Q: The target is the RNA polymerase sigma-70 factor from Actinomycetes, possibly a single domain of it.

Target: MLRDVLGFHATEVAGMLGTSVDSVKSALKRARAGLRQAAYEAPAAGSPEEDALVAKFVRAWESADVDGLVALLTDDVFVSMPPMPFEYRGRDVVARFCACLFQAGRRFDLVPARANGQPAFGAYLRDPSGVRHGTGLYVLTLTADRIAAMTRFDDSVLPAFGLPPSLPATSSSGP

Starting binder: HKSSEEKLFEIATRYFVILMTGGSPEKGYEFLKSVDISDFTEEVRKKFNRVLRAAKEEVERKNQ

The two are predicted to dock like this:
Amino acid sequence: MLRDVLGFHATEVAGMLGTSVDSVKSALKRARAGLRQAAYEAPAAGSPEEDALVAKFVRAWESADVDGLVALLTDDVFVSMPPMPFEYRGRDVVARFCACLFQAGRRFDLVPARANGQPAFGAYLRDPSGVRHGTGLYVLTLTADRIAAMTRFDDSVLPAFGLPPSLPATSSSGP
Amino acid sequence: HKSSEEKLFEIATRYFVILMTGGSPEKGYEFLKSVDISDFTEEVRKKFNRVLRAAKEEVERKNQ
Repeated sequence: MLRDVLGFHATEVAGMLGTSVDSVKSALKRARAGLRQAAYEAPAAGSPEEDALVAKFVRAWESADVDGLVALLTDDVFVSMPPMPFEYRGRDVVARFCACLFQAGRRFDLVPARANGQPAFGAYLRDPSGVRHGTGLYVLTLTADRIAAMTRFDDSVLPAFGLPPSLPATSSSGP
Repeated sequence: HKSSEEKLFEIATRYFVILMTGGSPEKGYEFLKSVDISDFTEEVRKKFNRVLRAAKEEVERKNQ
């Protein structure tokens, strides 16, 4: 069930996404099921421990620092992209996935959000003009001080999380 | 020489890149249909076919 305050009401999310609340919940549940028990050791929402891990992730992602990202992952990390029926599993495979995303000089800016009580981000791809276009939402599943899973949803979900379709260029947004 | 698994990884990633750069479910599905899988192992071909089915279902869902 999605959170109400500062988050999204379940009916509102279903309407905005053109999908049912159950579809969003099922995708998140499937992502968590691949973790066995890791969710029980997650840092408390909004805790300094959660904030520190999330800050490291955002910094590494936005700088396309694949080694920095890998350092934050559990050994059996996986990435899922509902409705696709397979996952990228293991640090080396997830590292290659991330490297592929950053190919051709592609760079993303992340805008924070919250999904089902978990840290989430809208990912915005920079174009040559400096405008950034929404490509999707990533939801992190954390355990202790590491990232156990990332679940990616396409850009159609962004409005349901109060995220815009694009971000304007900034005068100080250089590398 | 890339393995069947490496090829599937690249194909799936290209599919997601198509979708992430403003593509439609239809464009992603057409890309997957164009892929030559004749040299895939049986195991990897089964995984590819599951991806292809999921992509087709996404096109059908969006058309409702």

A: All structures and binding changes here are computational predictions, unconfirmed by measurement.

Q: What do M20L and R61Y do to the starting binder?

A: The pair is computed to be strongly favorable and becomes the parent. The start has no reliable placement on the target. Now L20 rests against target L101, T135 and R152, and Y61 against target M16. Branched leucine may suit its partly hydrophobic site, but either substitution could be responsible.

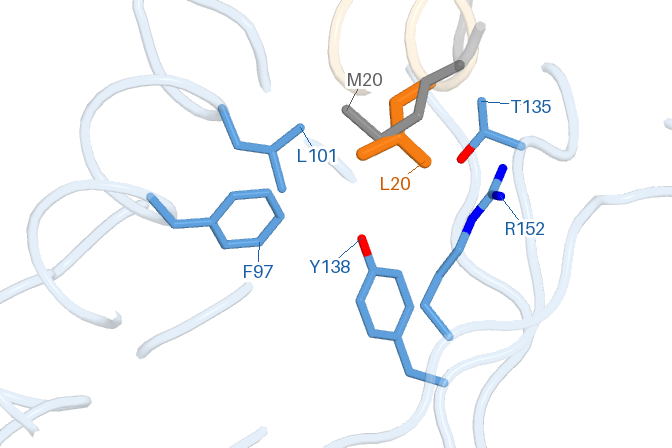
M20L near target L101, T135 and R152, with the old side chain gray, the new one orange and target residues blue. In every panel, a dashed line is a polar contact in that particular model; the text counts only contacts that most of the models share.

Q: What about A12V with P25A?

A: This variant is computed to be strongly unfavorable, so the parent stays. The binder docks differently: A12 lay against target F86, whereas V12 meets target L17 and P83. Position 25, in helix 2, has no lasting contact either way, and the cause of the move is unclear.

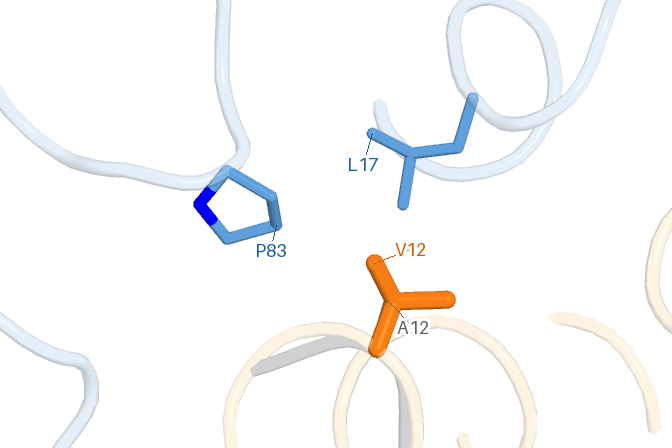
A12V by target L17 and P83, with the old binder overlaid on the new pose.

Q: And A12V with F16N?

A: The combination is computed to be favorable and is carried forward. In helix 1, V12 keeps target F86 and adds L6. N16 touches target M81, as phenylalanine did, and its amide adds a hydrogen bond to Y88, which may help position the helix. Binder V17 also gains target C100, and L20 gains M81 and F97.

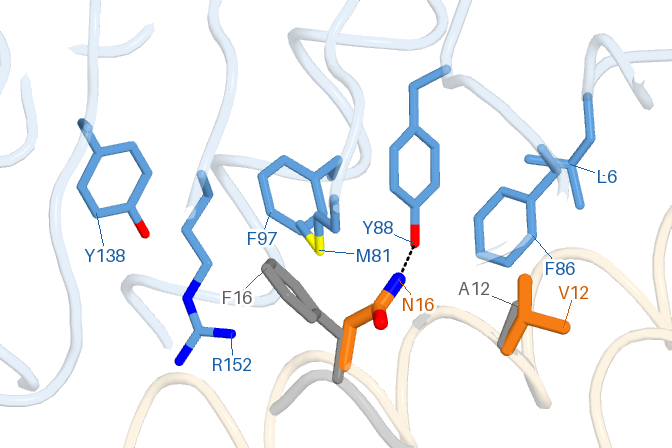
F16N and A12V near target L6, M81, F86 and Y88.

Q: How does N16F fare alongside E57M?

A: It is computed to be unfavorable, and the parent is kept. F16 spreads over target M81, M84, F86 and Y88 but cannot make asparagine's hydrogen bond, while M57 only grazes target G15. That bond may matter more than extra hydrophobic contact.

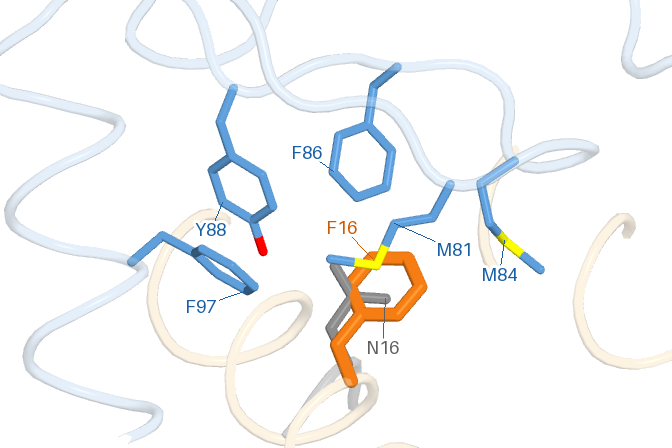
N16F among target M81, M84, F86 and Y88.

Q: What happens with V17I and E58Q?

A: The computed effect is neutral, so neither is adopted. I17 adds target L101 to valine's C100 contact. In helix 3, Q58 replaces a like-charge approach to target D154 with a hydrogen bond. These apparent gains leave the result unexplained.

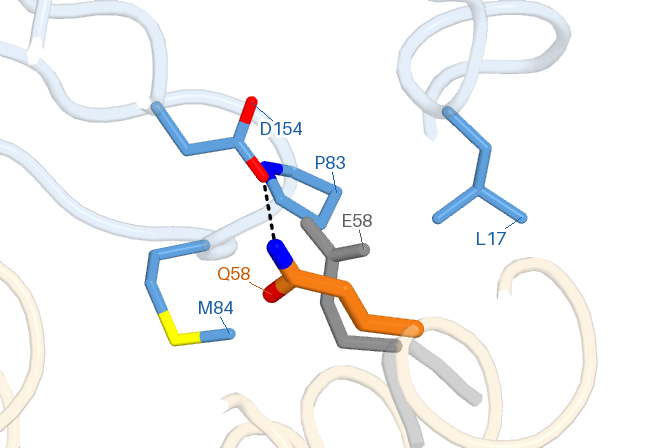
E58Q near target L17, P83 and D154.

Q: And F9Q with N16I?

A: Together they are computed to be strongly unfavorable and are dropped. The binder no longer has a dependable pose. The parent's F9 lies against target V5, L6, Y88, V93 and R96, and N16 bonds to Y88. Losing both the ring and that bond may leave helix 1 poorly anchored.

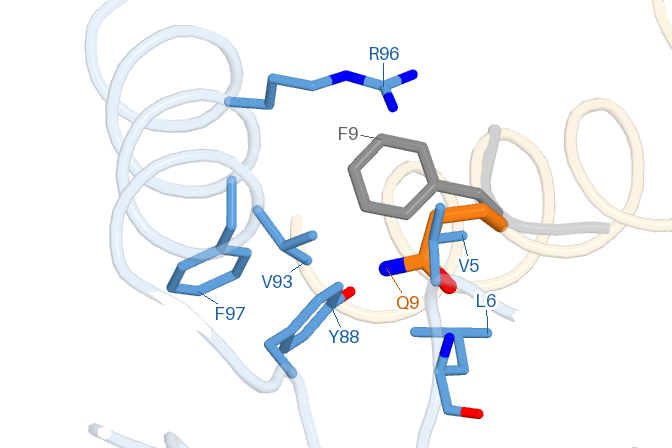
F9Q by target V5, L6, Y88 and R96, with the variant overlaid on the parent's pose.

Q: What comes of L19F, A54D and Y61W?

A: The trio is computed to be strongly unfavorable, leaving the parent in place. Position 19 skims target T135 and R152 either way. A54 sat against target M84, whereas D54 just brushes P85, and W61 loses tyrosine's hydrogen bond to the target L17 backbone. A carboxylate probably suits that nonpolar loop poorly, though its share is unknown.

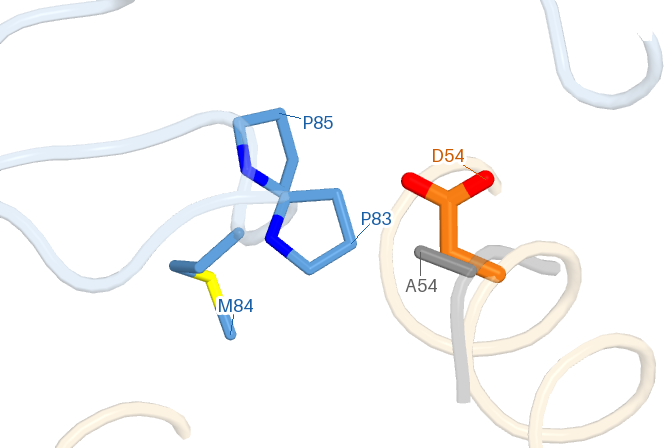
A54D beside target P83, M84 and P85.

Q: How about F9L with Y15W?

A: This pair is computed to be unfavorable and is set aside. L9 keeps target V5, L6 and Y88 but falls short of V93 and R96. W15 adds target F86 to tyrosine's M84 contact, yet helix 3 loses contacts with target L17, P83 and P85, perhaps crowded by the larger ring.

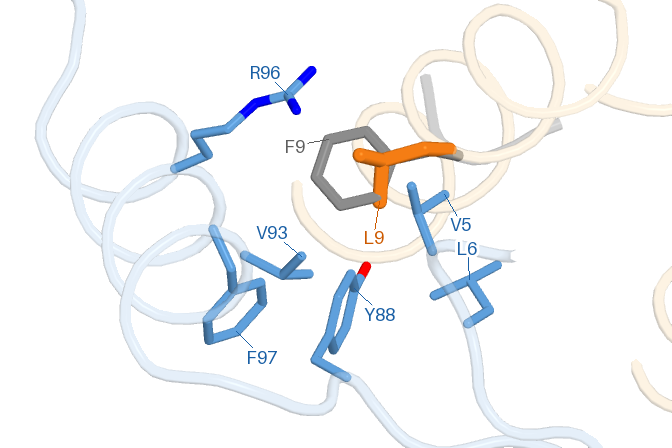
F9L near target V5, L6, Y88, V93 and R96.

Q: And L8A, F9L and N16Y together?

A: The variant is computed to be strongly unfavorable, and the parent stands. The pose shifts: position 8 leaves target L6 and F8 for F86, L9 touches only F86 and Y88, and Y16 lacks the Y88 hydrogen bond. Binder E6 also loses its salt bridge to target R96. Two smaller side chains and one bulkier one plausibly unseat helix 1.

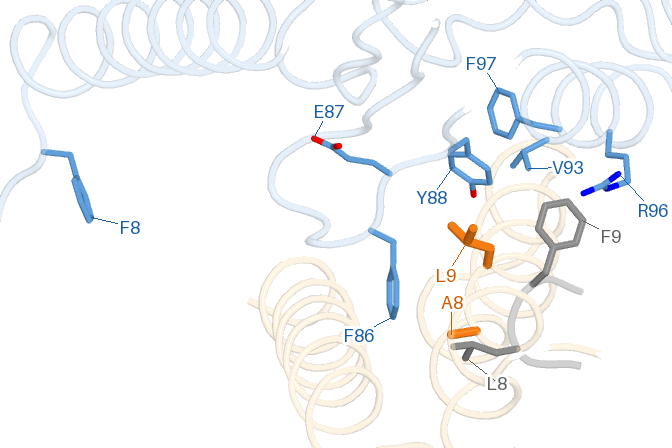
F9L and L8A near target F8, F86 and Y88.

Q: What do V51S and E57I change?

A: They are computed to be neutral and are not kept. V51 nestles against target F8, P85 and F86, which the smaller serine only skims. Position 57 goes from no lasting contact to brushing target L17. Valine's packing seems dispensable here, unless something offsets its loss.

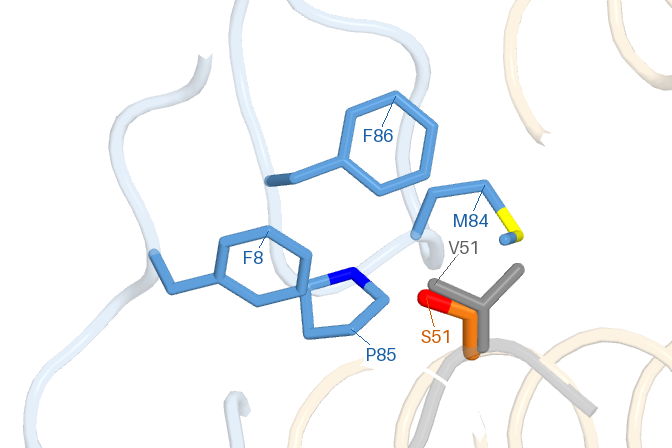
V51S by target F8, M84, P85 and F86.

Q: What about F9V with V51M?

A: That is computed to be unfavorable, so the parent remains. V9 gives up all of phenylalanine's partners and touches only target L2, while M51 trades target F8 for M84. The bridge from binder E6 to target R96 also disappears. Valine may be too short to reach Y88 and R96.

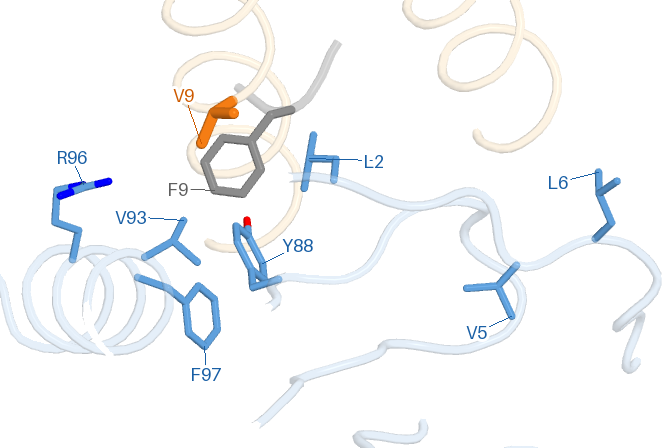
F9V near target L2, V5, L6, Y88 and R96.

Q: And F40L, K47R and Y61R?

A: These are computed to be favorable and form the new parent. Restored R61 exchanges tyrosine's contacts with target L17 for a salt bridge to D154. R47 stays against target F8 but loses lysine's bridge to D4, and loop position 40 remains off the interface. The D154 pairing is a plausible source of the gain, though it is not tested alone.

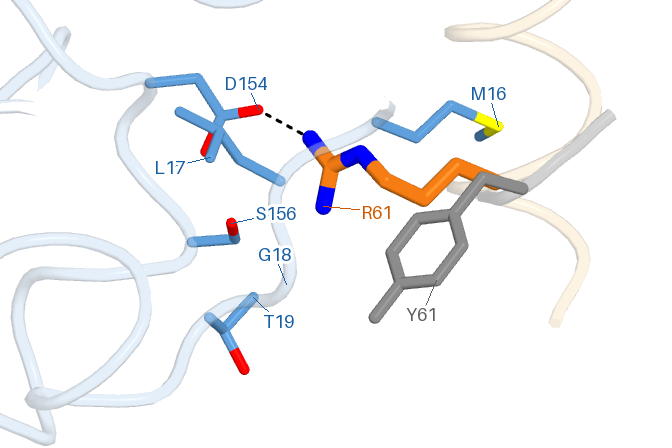
Y61R near target L17 and D154.

Q: How do E6I, N16Q and R50A fare?

A: The set is computed to be unfavorable and is discarded. Each removes a polar link to the target: I6 loses the R96 salt bridge, Q16 the Y88 hydrogen bond, and A50 the bond to the H9 backbone. Glutamine retains an amide, so length may matter at position 16.

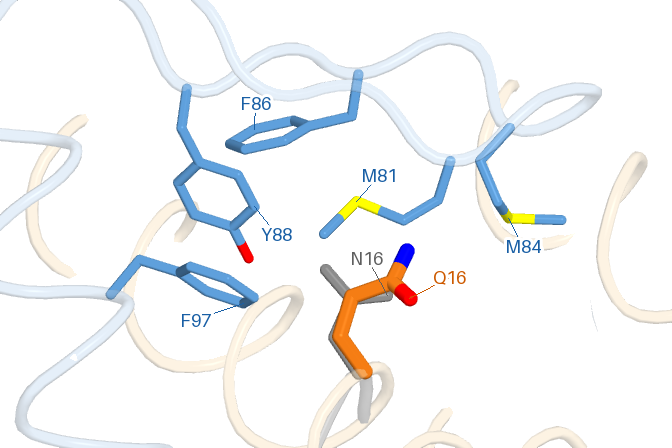
N16Q beside target M81 and Y88.

Q: What happens with L8F and F9E?

A: The prediction is neutral, and the parent is unchanged. Binder position 8 loses its contact with target F8. E9 abandons the ring's packing but forms a salt bridge with target R96, as binder E6 loses its own. New contacts by binder T13, N16 and A54 may compensate, so a ring at position 9 is not indispensable.

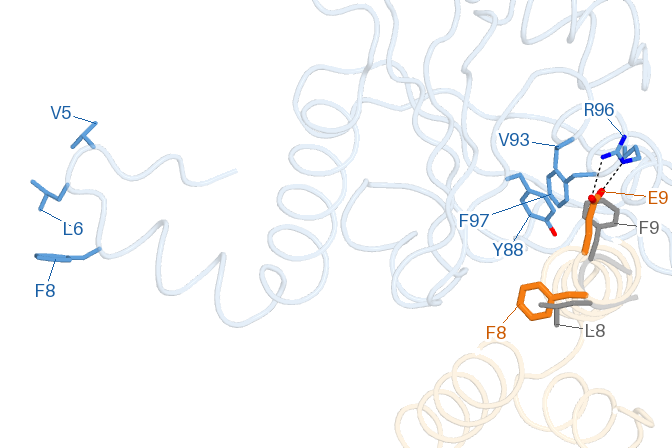
F9E and L8F near target F8, Y88 and R96.

Q: And K46R with R53E?

A: This too is computed to be neutral and is not adopted. Position 46 stays clear of the target. Reversing the charge at 53 removes a salt bridge to target E12, while binder R47 gains one to target D4, possibly balancing it.

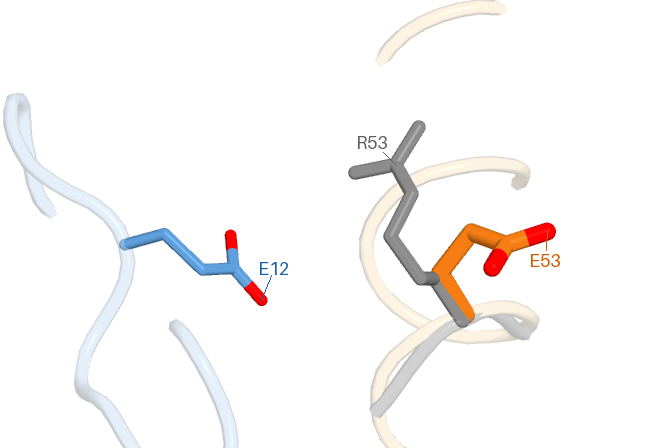
R53E near target E12.

Q: What about T13Y with L20Q?

A: They are computed to be strongly unfavorable, so both are dropped. Y13 adds packing and a hydrogen bond to the target F97 backbone, but loses threonine's bond to Y88. Q20 bonds to target Y138 while giving up M81 and the backbone bond to T135. A polar amide may be costly beside F97 and L101, as may extra bulk at 13.

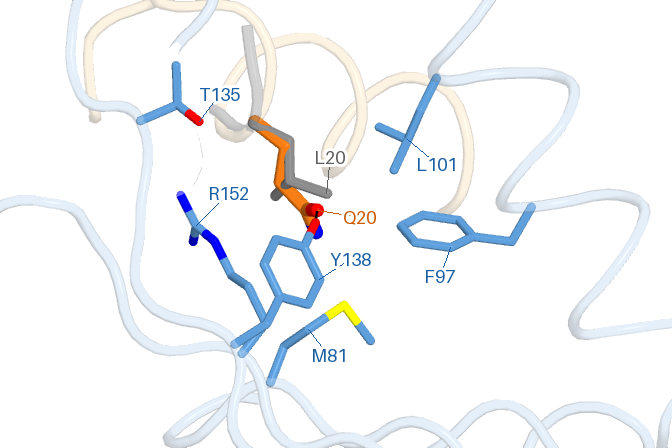
L20Q among target M81, F97, L101, T135, Y138 and R152.

Q: How do K7Q, E26Q and R53K turn out?

A: Their computed effect is neutral, and the parent carries on. Positions 7 and 26 have no lasting target contact before or after. K53 loses the bridge to target E12, again suggesting that this pairing contributes little.

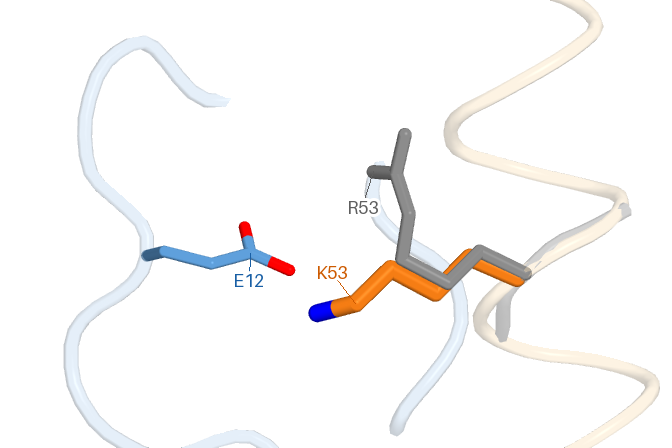
R53K near target E12.

Q: And V12A with T21S?

A: The variant is computed to be neutral and is not retained. A12 keeps target F86 but loses L6, and S21 only grazes target R106 and L125, where threonine packed. This tolerance hints that N16 mattered more than V12 when they arrived together.

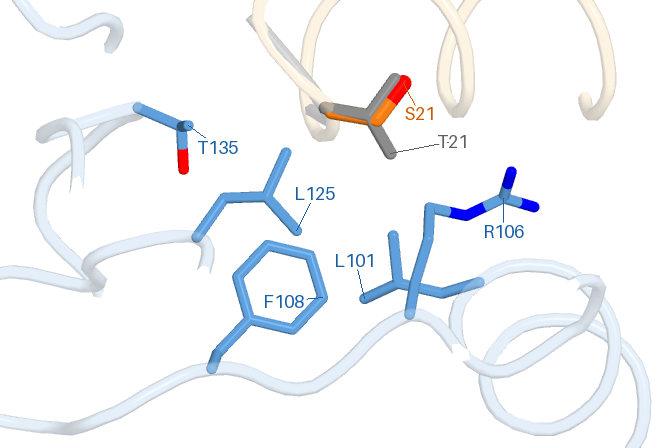
T21S by target R106, L125 and T135.

Q: What do T13I and E58D do?

A: The pair is computed to be strongly unfavorable, and the parent is kept. I13 touches target Y88, F97 and C100 but has no hydroxyl to bond with Y88. The shorter D58 loses target P83 while staying near the like-charged D154, and binder R61 loses its bridge to D154. Either lost polar link could contribute.

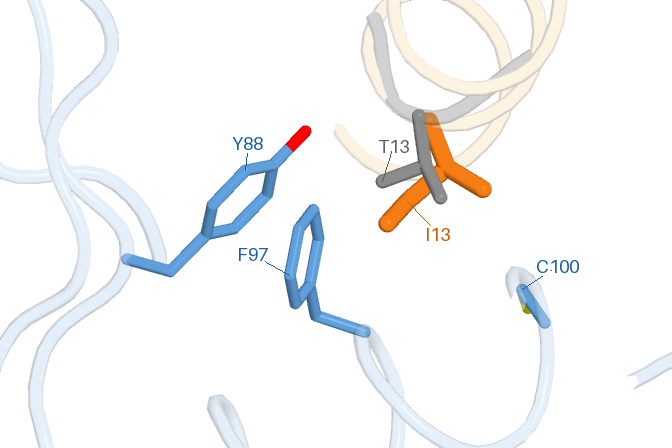
T13I among target Y88, F97 and C100.

Q: Which design is best overall, and what does this target want?

A: The best carries A12V, F16N, M20L, F40L and K47R, and is computed to be strongly favorable relative to the start: HKSSEEKLFEIVTRYNVILLTGGSPEKGYEFLKSVDISDLTEEVRKRFNRVLRAAKEEVERKNQ

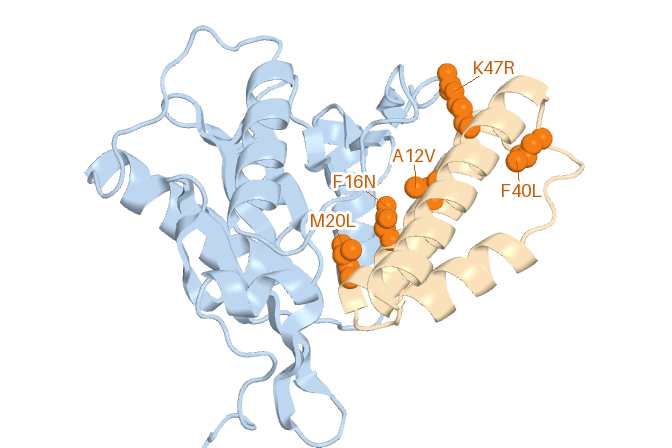
The final complex, with the target pale blue, the binder pale orange and side chains that differ from the start as orange spheres.

Substitutions came in groups, so individual preferences are inferences. The predictions favor an interface led by helix 1, with compact polar T13 and N16 hydrogen-bonding to target Y88, and hydrophobic L20 against target M81, F97 and L101. They favor F9 against target V5, L6 and Y88, although glutamate is tolerated there alongside L8F, and an acidic residue at 6 or 9 pairing with target R96.

In helix 3, they favor small, nonpolar A54 against target M84, and R61 paired with target D154, with E58 resting on target P83. Binder positions 12, 21, 51 and 53 appear more forgiving. The predictions argue against trading the Y88 hydrogen bonds for bulk, placing leucine or valine at 9 or glutamine at 20, and putting aspartate at 54 or 58.